The target is a 2'-5' RNA ligase family protein from Lachnospiraceae.

Target sequence: MYLISIYFDEATNKRIQRYINLVAEKTGNTFMTDGHVPPHITISAFETREEANVKKVLQERFSTLQKGELMWCSVGTFFPYVLYLTPVLNEYVHKLSREIYECLFEMGGIEISKFYRPFQWLPHTTIGKKLSQDEMRIAFEILQENFSVFQGTVTHIGLARPNPHRDLMCVELKDSESIL

Starting nanobody, numbered sequentially along the chain: QVQLVESGGGLVQTGGSLRLSCAASGRTSDIYAMGWFRQAPGKEREFVSSINVIDEDTFYANSVKGRFTISRDNAKNTVYLQMNSLKAEDTAVYYCAALENMWSRTDSVEGYSYWGQGTQVTVSS

Folding the sequences together gives this model.
Amino acid sequence: MYLISIYFDEATNKRIQRYINLVAEKTGNTFMTDGHVPPHITISAFETREEANVKKVLQERFSTLQKGELMWCSVGTFFPYVLYLTPVLNEYVHKLSREIYECLFEMGGIEISKFYRPFQWLPHTTIGKKLSQDEMRIAFEILQENFSVFQGTVTHIGLARPNPHRDLMCVELKDSESIL
Amino acid sequence: QVQLVESGGGLVQTGGSLRLSCAASGRTSDIYAMGWFRQAPGKEREFVSSINVIDEDTFYANSVKGRFTISRDNAKNTVYLQMNSLKAEDTAVYYCAALENMWSRTDSVEGYSYWGQGTQVTVSS
């Protein structure tokens, strides 16, 4: 599986990492903190036999994409093991999802996960994984006490493989006002 | 539509090992997770193990953790369950299942839309 993910500025990363660390500290579950994966939102997942060609095309497309803003507004879960922060699905992030989907679709021979199709995709930032039933309860209690809405900037986009996490490329996005 | 075919069941003595296989075919891009469930006579079908096909994270029921290992061969769309240190209470029909809905629980029968026919595992004392 190949993953395309977006990443944030330092201040946003610190805020999200604070929630990751707080969950790990209070639950005793260190899975997220041991992994050393930065805060992110995955915007596509796919399979290919043509990694080299896909990397070349994505390098070119990623260099044209712009920075933008997100707001994280709630806490969600993929039952029974996963806890995440939910960003508002705004016009910016919907456009990114659509542009990446169309780029992959046009290459042909790419098996794109249906869970990352535009309008079927739920953006999320994972802050806990492999949580037990008791750990999930503790994590919700801590977030009920500590979570508040925040804004942040998307600054980078990358291609990676999961388990173990391996970055294949990472590109800084253009400033949102740039036309060049 | 997804089709699932299990193999590898059989008779084994306590402390022995078996490896189950599940080959998936059809619209496999619709799968979010694959799982193993088991059902002993007169009991409800229970969760054994699952693997997420997106991030490849694995999960285990407490009763099998440390003895069973789930893995996936991406090239063959095949999921395996390596069962070690088998006990009499592991005797059951083992079912492979596929989950299409990322909102459903991965450890619950109710979320899985596709099921294999099952393979019998018998552990003799």

All structures and effects described here are predictions from a structural model, and none has been verified by experiment.

Asp57→Glu/Arg105→Thr weakened predicted binding relative to the starting design. In CDR2, Glu57 kept the salt bridge to target Lys129 and traded contact with target Lys130 for Phe31. In CDR3, the short Thr105 hardly reached target Phe79 and Pro80, where arginine had rested. That lost packing may explain the result, though the changes were not separated.

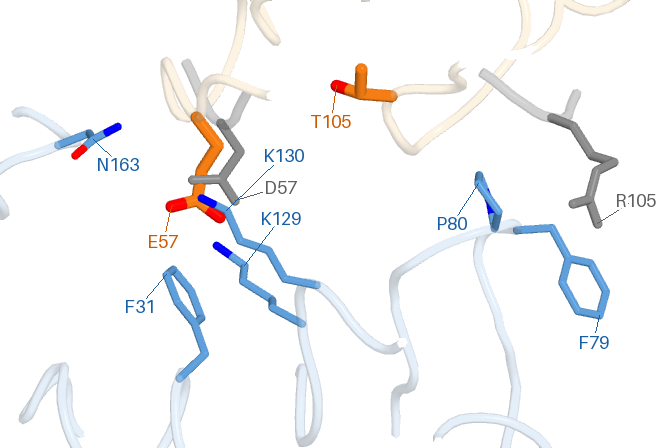
Asp57→Glu/Arg105→Thr with target Phe31, Phe79, Pro80, Lys129 and Lys130, showing old side chains in gray, new ones in orange and target residues in blue. In every panel, a dashed line is a polar contact in that particular model; the discussion ignores those that don't recur across predictions.

The CDR3 mutant Asp107→Thr scored below the starting design. Aspartate had lain against target Pro80, whereas threonine met Tyr81 instead, which may have been a poorer way to seat the loop.

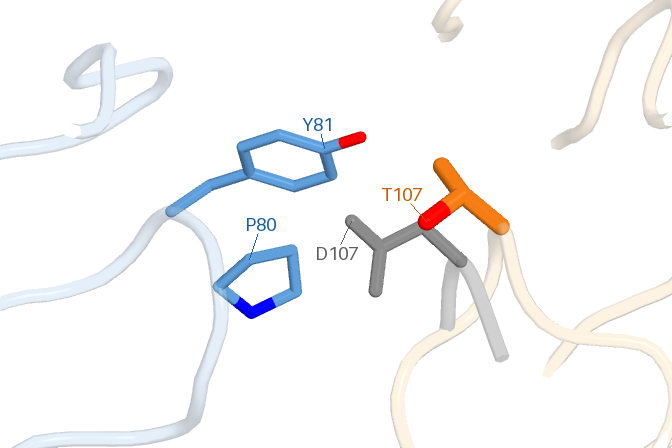
Asp107→Thr with target Pro80 and Tyr81.

Arg105→Tyr/Thr106→Val left predicted binding about the same. Tyr105 covered target Phe79 and Pro80 as arginine had, suggesting that a ring could stand in for a long chain. Val106 gained contact with target Tyr81, but binder Asp107 lost its contact with Pro80. The starting design remained the running best.

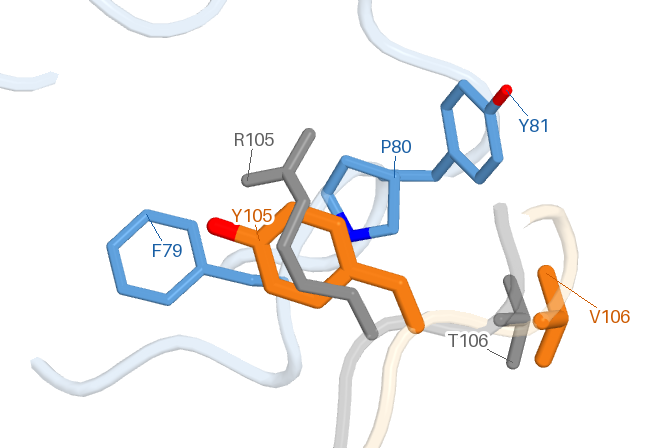
Arg105→Tyr/Thr106→Val with target Phe79, Pro80 and Tyr81.

Thr106→Tyr was expected to reduce affinity. Threonine had only grazed target Phe79, Pro80 and Tyr81, while tyrosine pressed against Pro80. No loss of packing explained the result, but a large ring may have been awkward here.

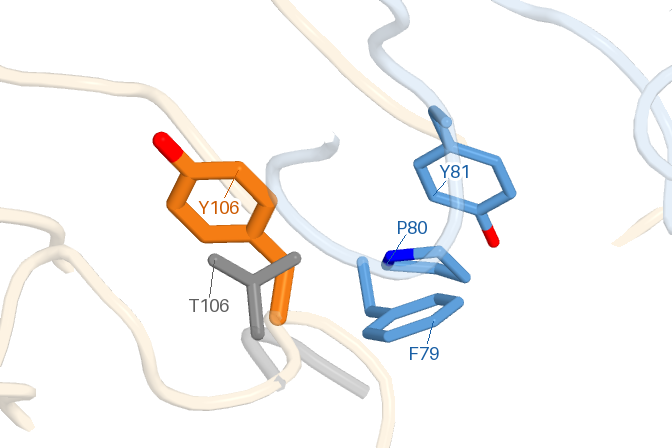
Thr106→Tyr with target Phe79, Pro80 and Tyr81.

With Ile54→Phe in CDR2, predicted binding was weaker. Isoleucine had rested on target Ala45, and phenylalanine also reached Met1, Ser113, Phe115 and Tyr116. Touching more residues did not help, perhaps because the rigid ring crowded a space better suited to isoleucine.

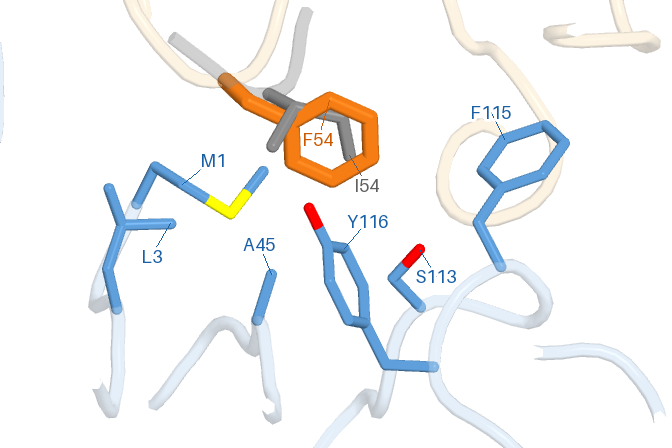
Ile54→Phe with target Met1, Ala45, Ser113, Phe115 and Tyr116.

Phe59→Tyr in CDR2 scored above the starting design and became the running best. Both rings lay against target Tyr81 and Lys130. The added hydroxyl may have suited these partly polar neighbours, although no hydrogen bond from it appeared. Elsewhere, binder Ser29 gained a backbone hydrogen bond to target Lys114 and binder Glu56 met target Pro162, while binder Arg27 came near the like charge of target Arg117.

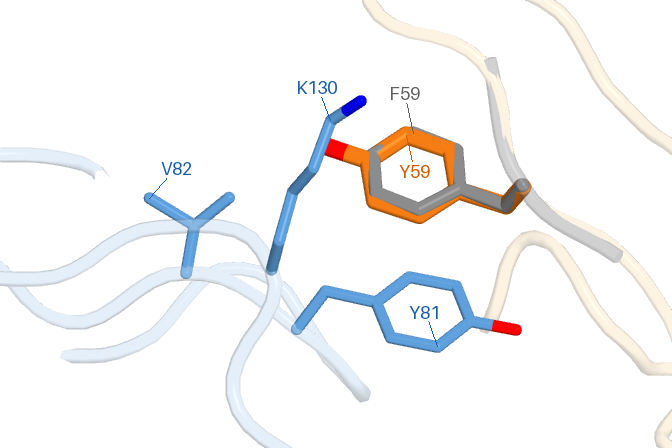
Phe59→Tyr with target Tyr81, Val82 and Lys130.

Predicted binding fell with Asp55→Asn in CDR2. The neutral amide lost aspartate's salt bridge to target Lys129, and binder Ile54, Glu56 and Asp57 lost contacts with target Ala45, Pro162 and Lys130, respectively. Since the two side chains are similar in size, the charge probably anchored this stretch of the loop.

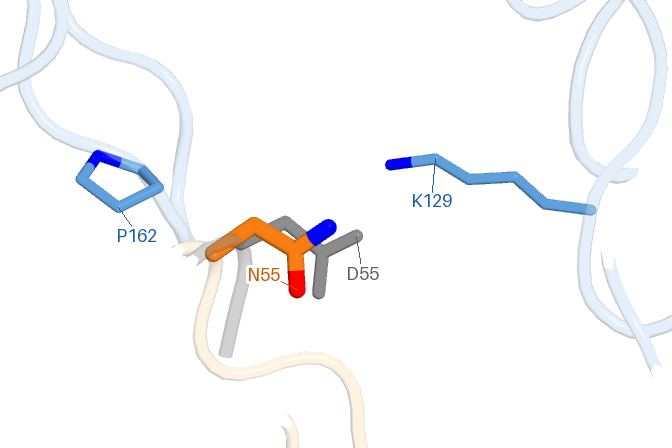
Asp55→Asn with target Lys129 and Pro162.

Ser29→Thr/Asp57→Glu was expected to enhance affinity, and both changes were carried forward. In CDR1, Thr29 kept serine's hydrogen bonds to the target's Lys114 backbone and Arg117, and with its extra methyl group it also met Glu111 and Ile112. The longer Glu57 moved its salt bridge from target Lys129 to Lys130 and reached Phe31. Either change, or both, could have supplied the gain.

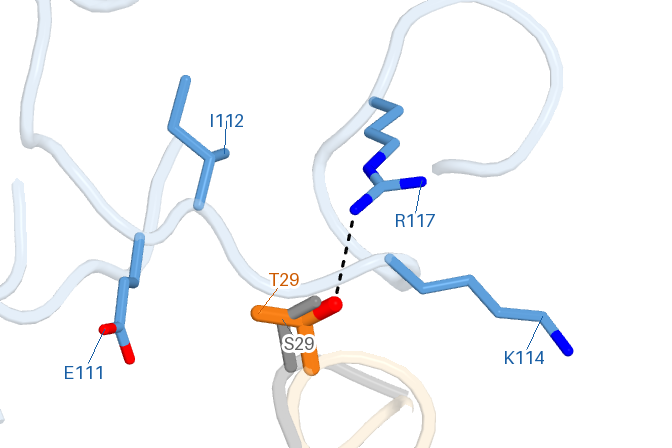
Ser29→Thr with target Glu111, Ile112, Lys114 and Arg117.

Trp103→Phe in CDR3 scored level with the running best and was not kept. The smaller ring still sat against target Phe78 and Leu122, so this hydrophobic patch apparently did not need the full indole.

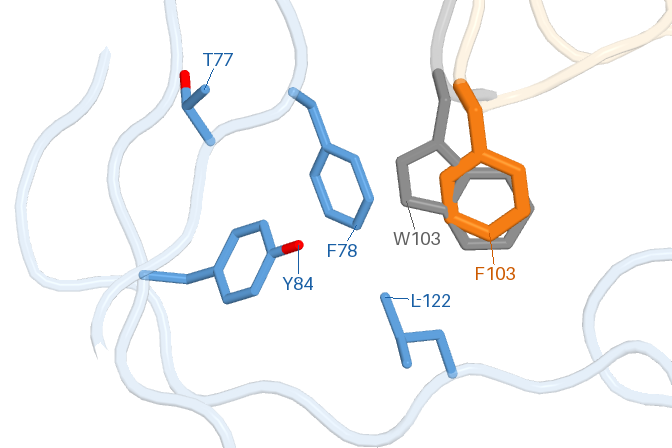
Trp103→Phe with target Thr77, Phe78, Tyr84 and Leu122.

Thr106→Arg/Asp107→Ala made predicted binding far weaker. The model could not place this mutant reliably, so no new contacts could be read. Adding a long cation and removing an acid beside binder Arg105 may have upset the loop facing target Pro80, but neither change could be singled out.

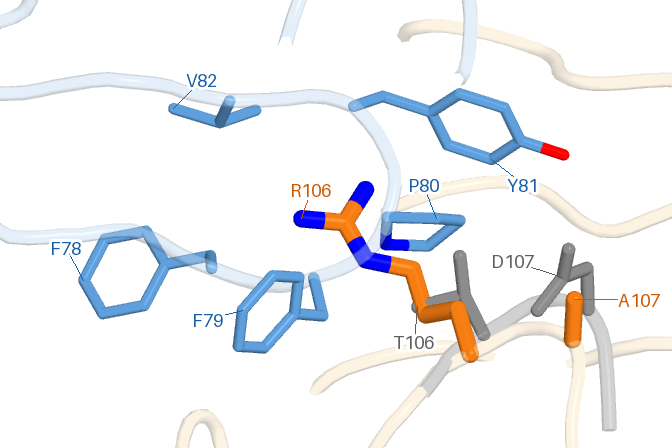
Thr106→Arg/Asp107→Ala with target Phe78, Phe79, Pro80, Tyr81 and Val82.

Glu100→Val/Trp103→Phe strengthened predicted binding and became the running best. In CDR3, Glu100 had only brushed target Lys114 and Phe115, whereas Val100 formed a hydrogen bond to Lys114 through its backbone. Phe103 kept the contacts with target Phe78 and Leu122. Because Trp103→Phe alone had made no difference, the gain probably came from position 100.

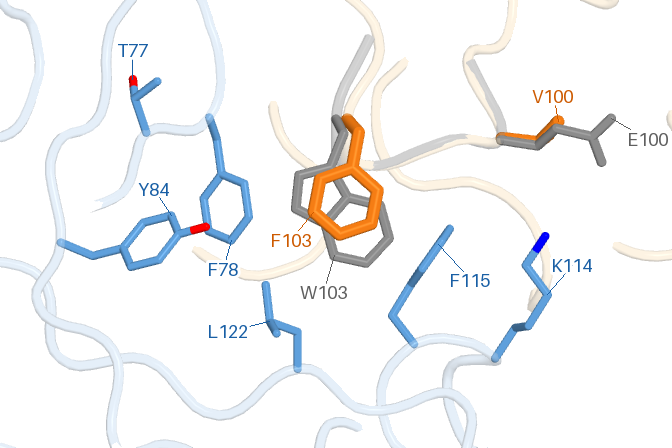
Glu100→Val/Trp103→Phe with target Phe78, Lys114, Phe115 and Leu122.

Thr29→Ser/Glu56→Gly scored below the running best. Ser29 kept the backbone bond to target Lys114 but lost Glu111, Ile112 and the hydrogen bond to Arg117. In CDR2, Gly56 kept its backbone bond to target Asn163 but gave up glutamate's hydrogen bond to the target Met1 backbone and its contact with Pro162. These losses together seemed to outweigh removing a like charge near target Glu47.

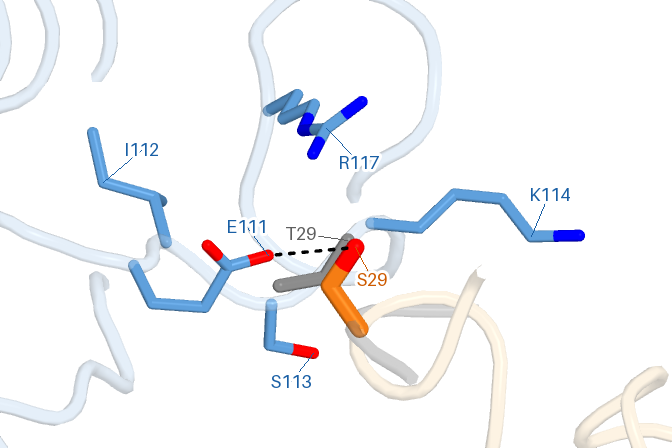
Thr29→Ser with target Glu111, Ile112, Ser113, Lys114 and Arg117.

Predicted binding was essentially unchanged by Thr106→Ile, which was set aside. Isoleucine settled against target Tyr81, binder Asp107 gained a hydrogen bond to that tyrosine, and binder Arg105 reached target Pro80. As with the earlier valine, a branched side chain was tolerated, but the extra contacts brought no clear benefit.

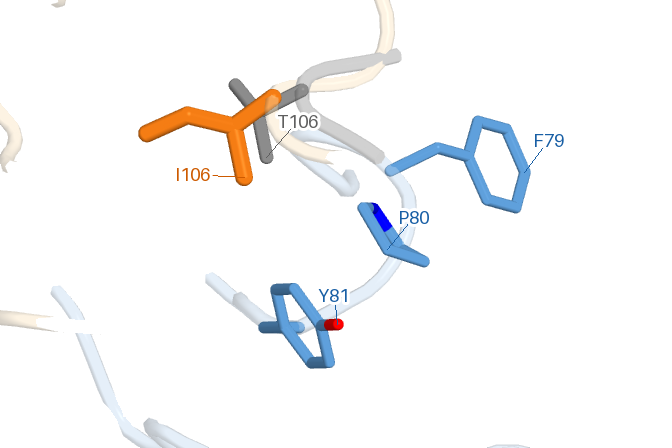
Thr106→Ile with target Phe79, Pro80 and Tyr81.

The double reversion Tyr59→Phe/Phe103→Trp was expected to reduce affinity. Phe59 still met target Tyr81 and Lys130, Trp103 still met target Phe78 and Leu122, and binder Glu57 even gained a salt bridge to target Lys129. The contacts did not explain the decline, but the earlier single changes pointed to the missing hydroxyl at position 59.

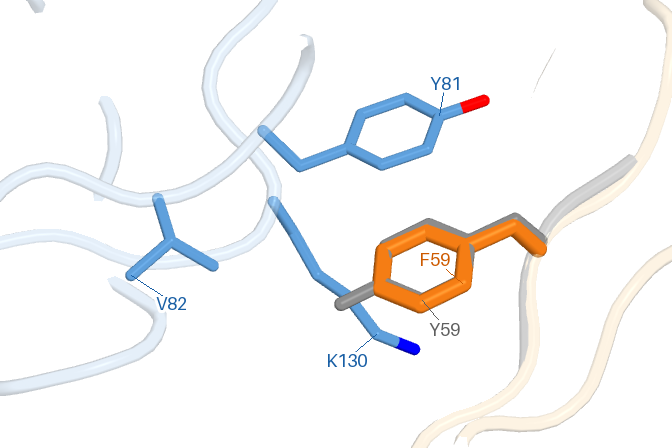
Tyr59→Phe with target Tyr81, Val82 and Lys130.

Tyr59→Trp/Arg105→Gly gave weaker predicted binding. Trp59 added target Pro80 to the contacts with Tyr81 and Lys130, while Gly105 all but lost target Phe79. The missing side chain, a more flexible CDR3 or the replacement of tyrosine could each have contributed.

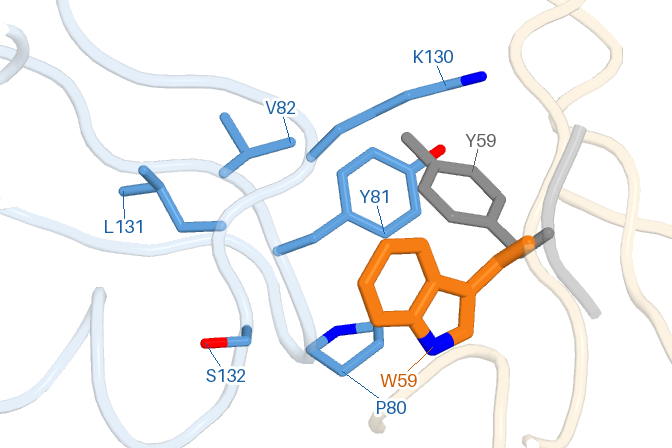
Tyr59→Trp with target Pro80, Tyr81, Val82 and Lys130.

In CDR1, Ile31→Phe/Tyr32→Asn scored below the running best. Phe31 stayed at the fringe of target Phe115, as isoleucine had. Asn32 still touched Phe115, but a small polar amide plausibly made a poorer partner for that ring than tyrosine. The two effects were not separated.

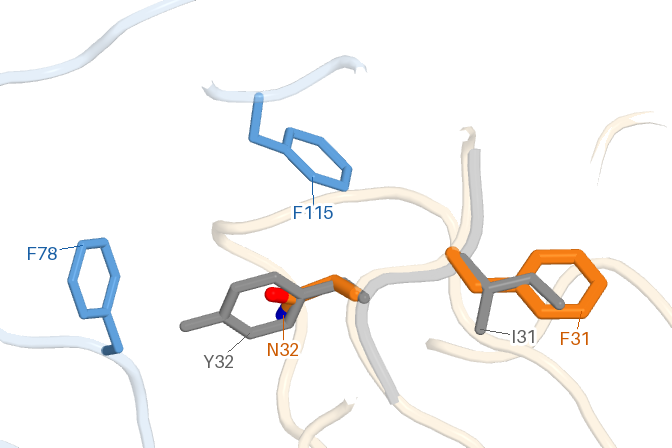
Ile31→Phe/Tyr32→Asn with target Phe78 and Phe115.

Val100→Asp had no clear effect on predicted binding, and valine was retained. Aspartate made the same backbone hydrogen bond to target Lys114. The earlier gain over glutamate therefore seemed to reflect a shorter side chain allowing this bond, rather than hydrophobicity or the removal of charge.

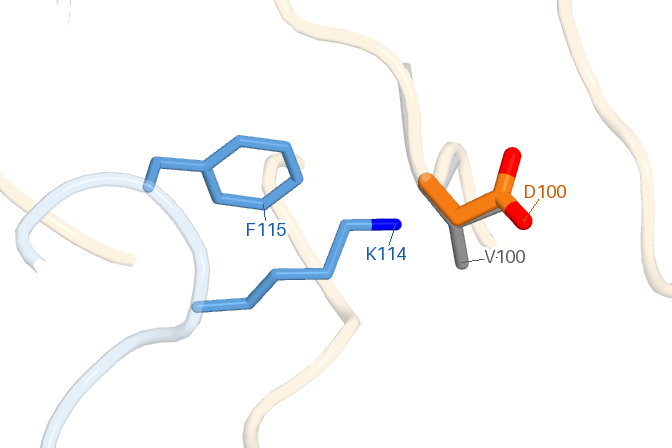
Val100→Asp with target Lys114 and Phe115.

The best design overall carried Ser29→Thr/Asp57→Glu/Phe59→Tyr/Glu100→Val/Trp103→Phe. Its predicted binding was far stronger than that of the starting design, and its interface was modelled with confidence.

Final sequence: QVQLVESGGGLVQTGGSLRLSCAASGRTTDIYAMGWFRQAPGKEREFVSSINVIDEETYYANSVKGRFTISRDNAKNTVYLQMNSLKAEDTAVYYCAALVNMFSRTDSVEGYSYWGQGTQVTVSS

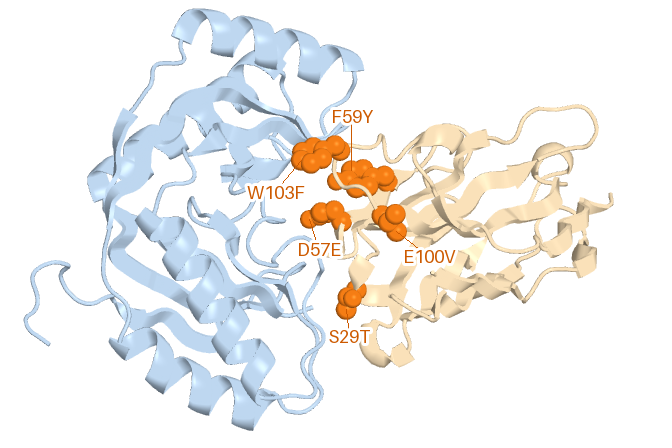
The whole final complex, with the target in pale blue, the binder in pale orange and side chains that differ from the start as orange spheres.

The predictions favored an acidic CDR2 facing the target's lysines, with Asp55 paired to Lys129 and an acid at 57 near Lys130. Tyrosine was preferred at binder position 59, against target Tyr81 and Lys130, and isoleucine over phenylalanine at 54, beside target Ala45. Around target Lys114, the best design used backbone hydrogen bonds from Thr29 and from a short residue at 100, where valine and aspartate both served.

The target's hydrophobic surface was covered by binder Tyr32 on Phe115, Met102 (never varied) on Phe78 and Phe115, and either phenylalanine or tryptophan at 103 on Phe78 and Leu122. Along target Phe79 to Tyr81, the predictions favored a large side chain at 105, a modest branched one at 106 and aspartate at 107.

They argued against neutralizing Asp55, placing an aromatic ring at 54 or 106, and above all combining Arg106 with Ala107. Mutants that shrank binder residue 32, 56 or 105 also scored lower, though each carried a second change. Extra contacts alone were no reliable guide to stronger predicted binding.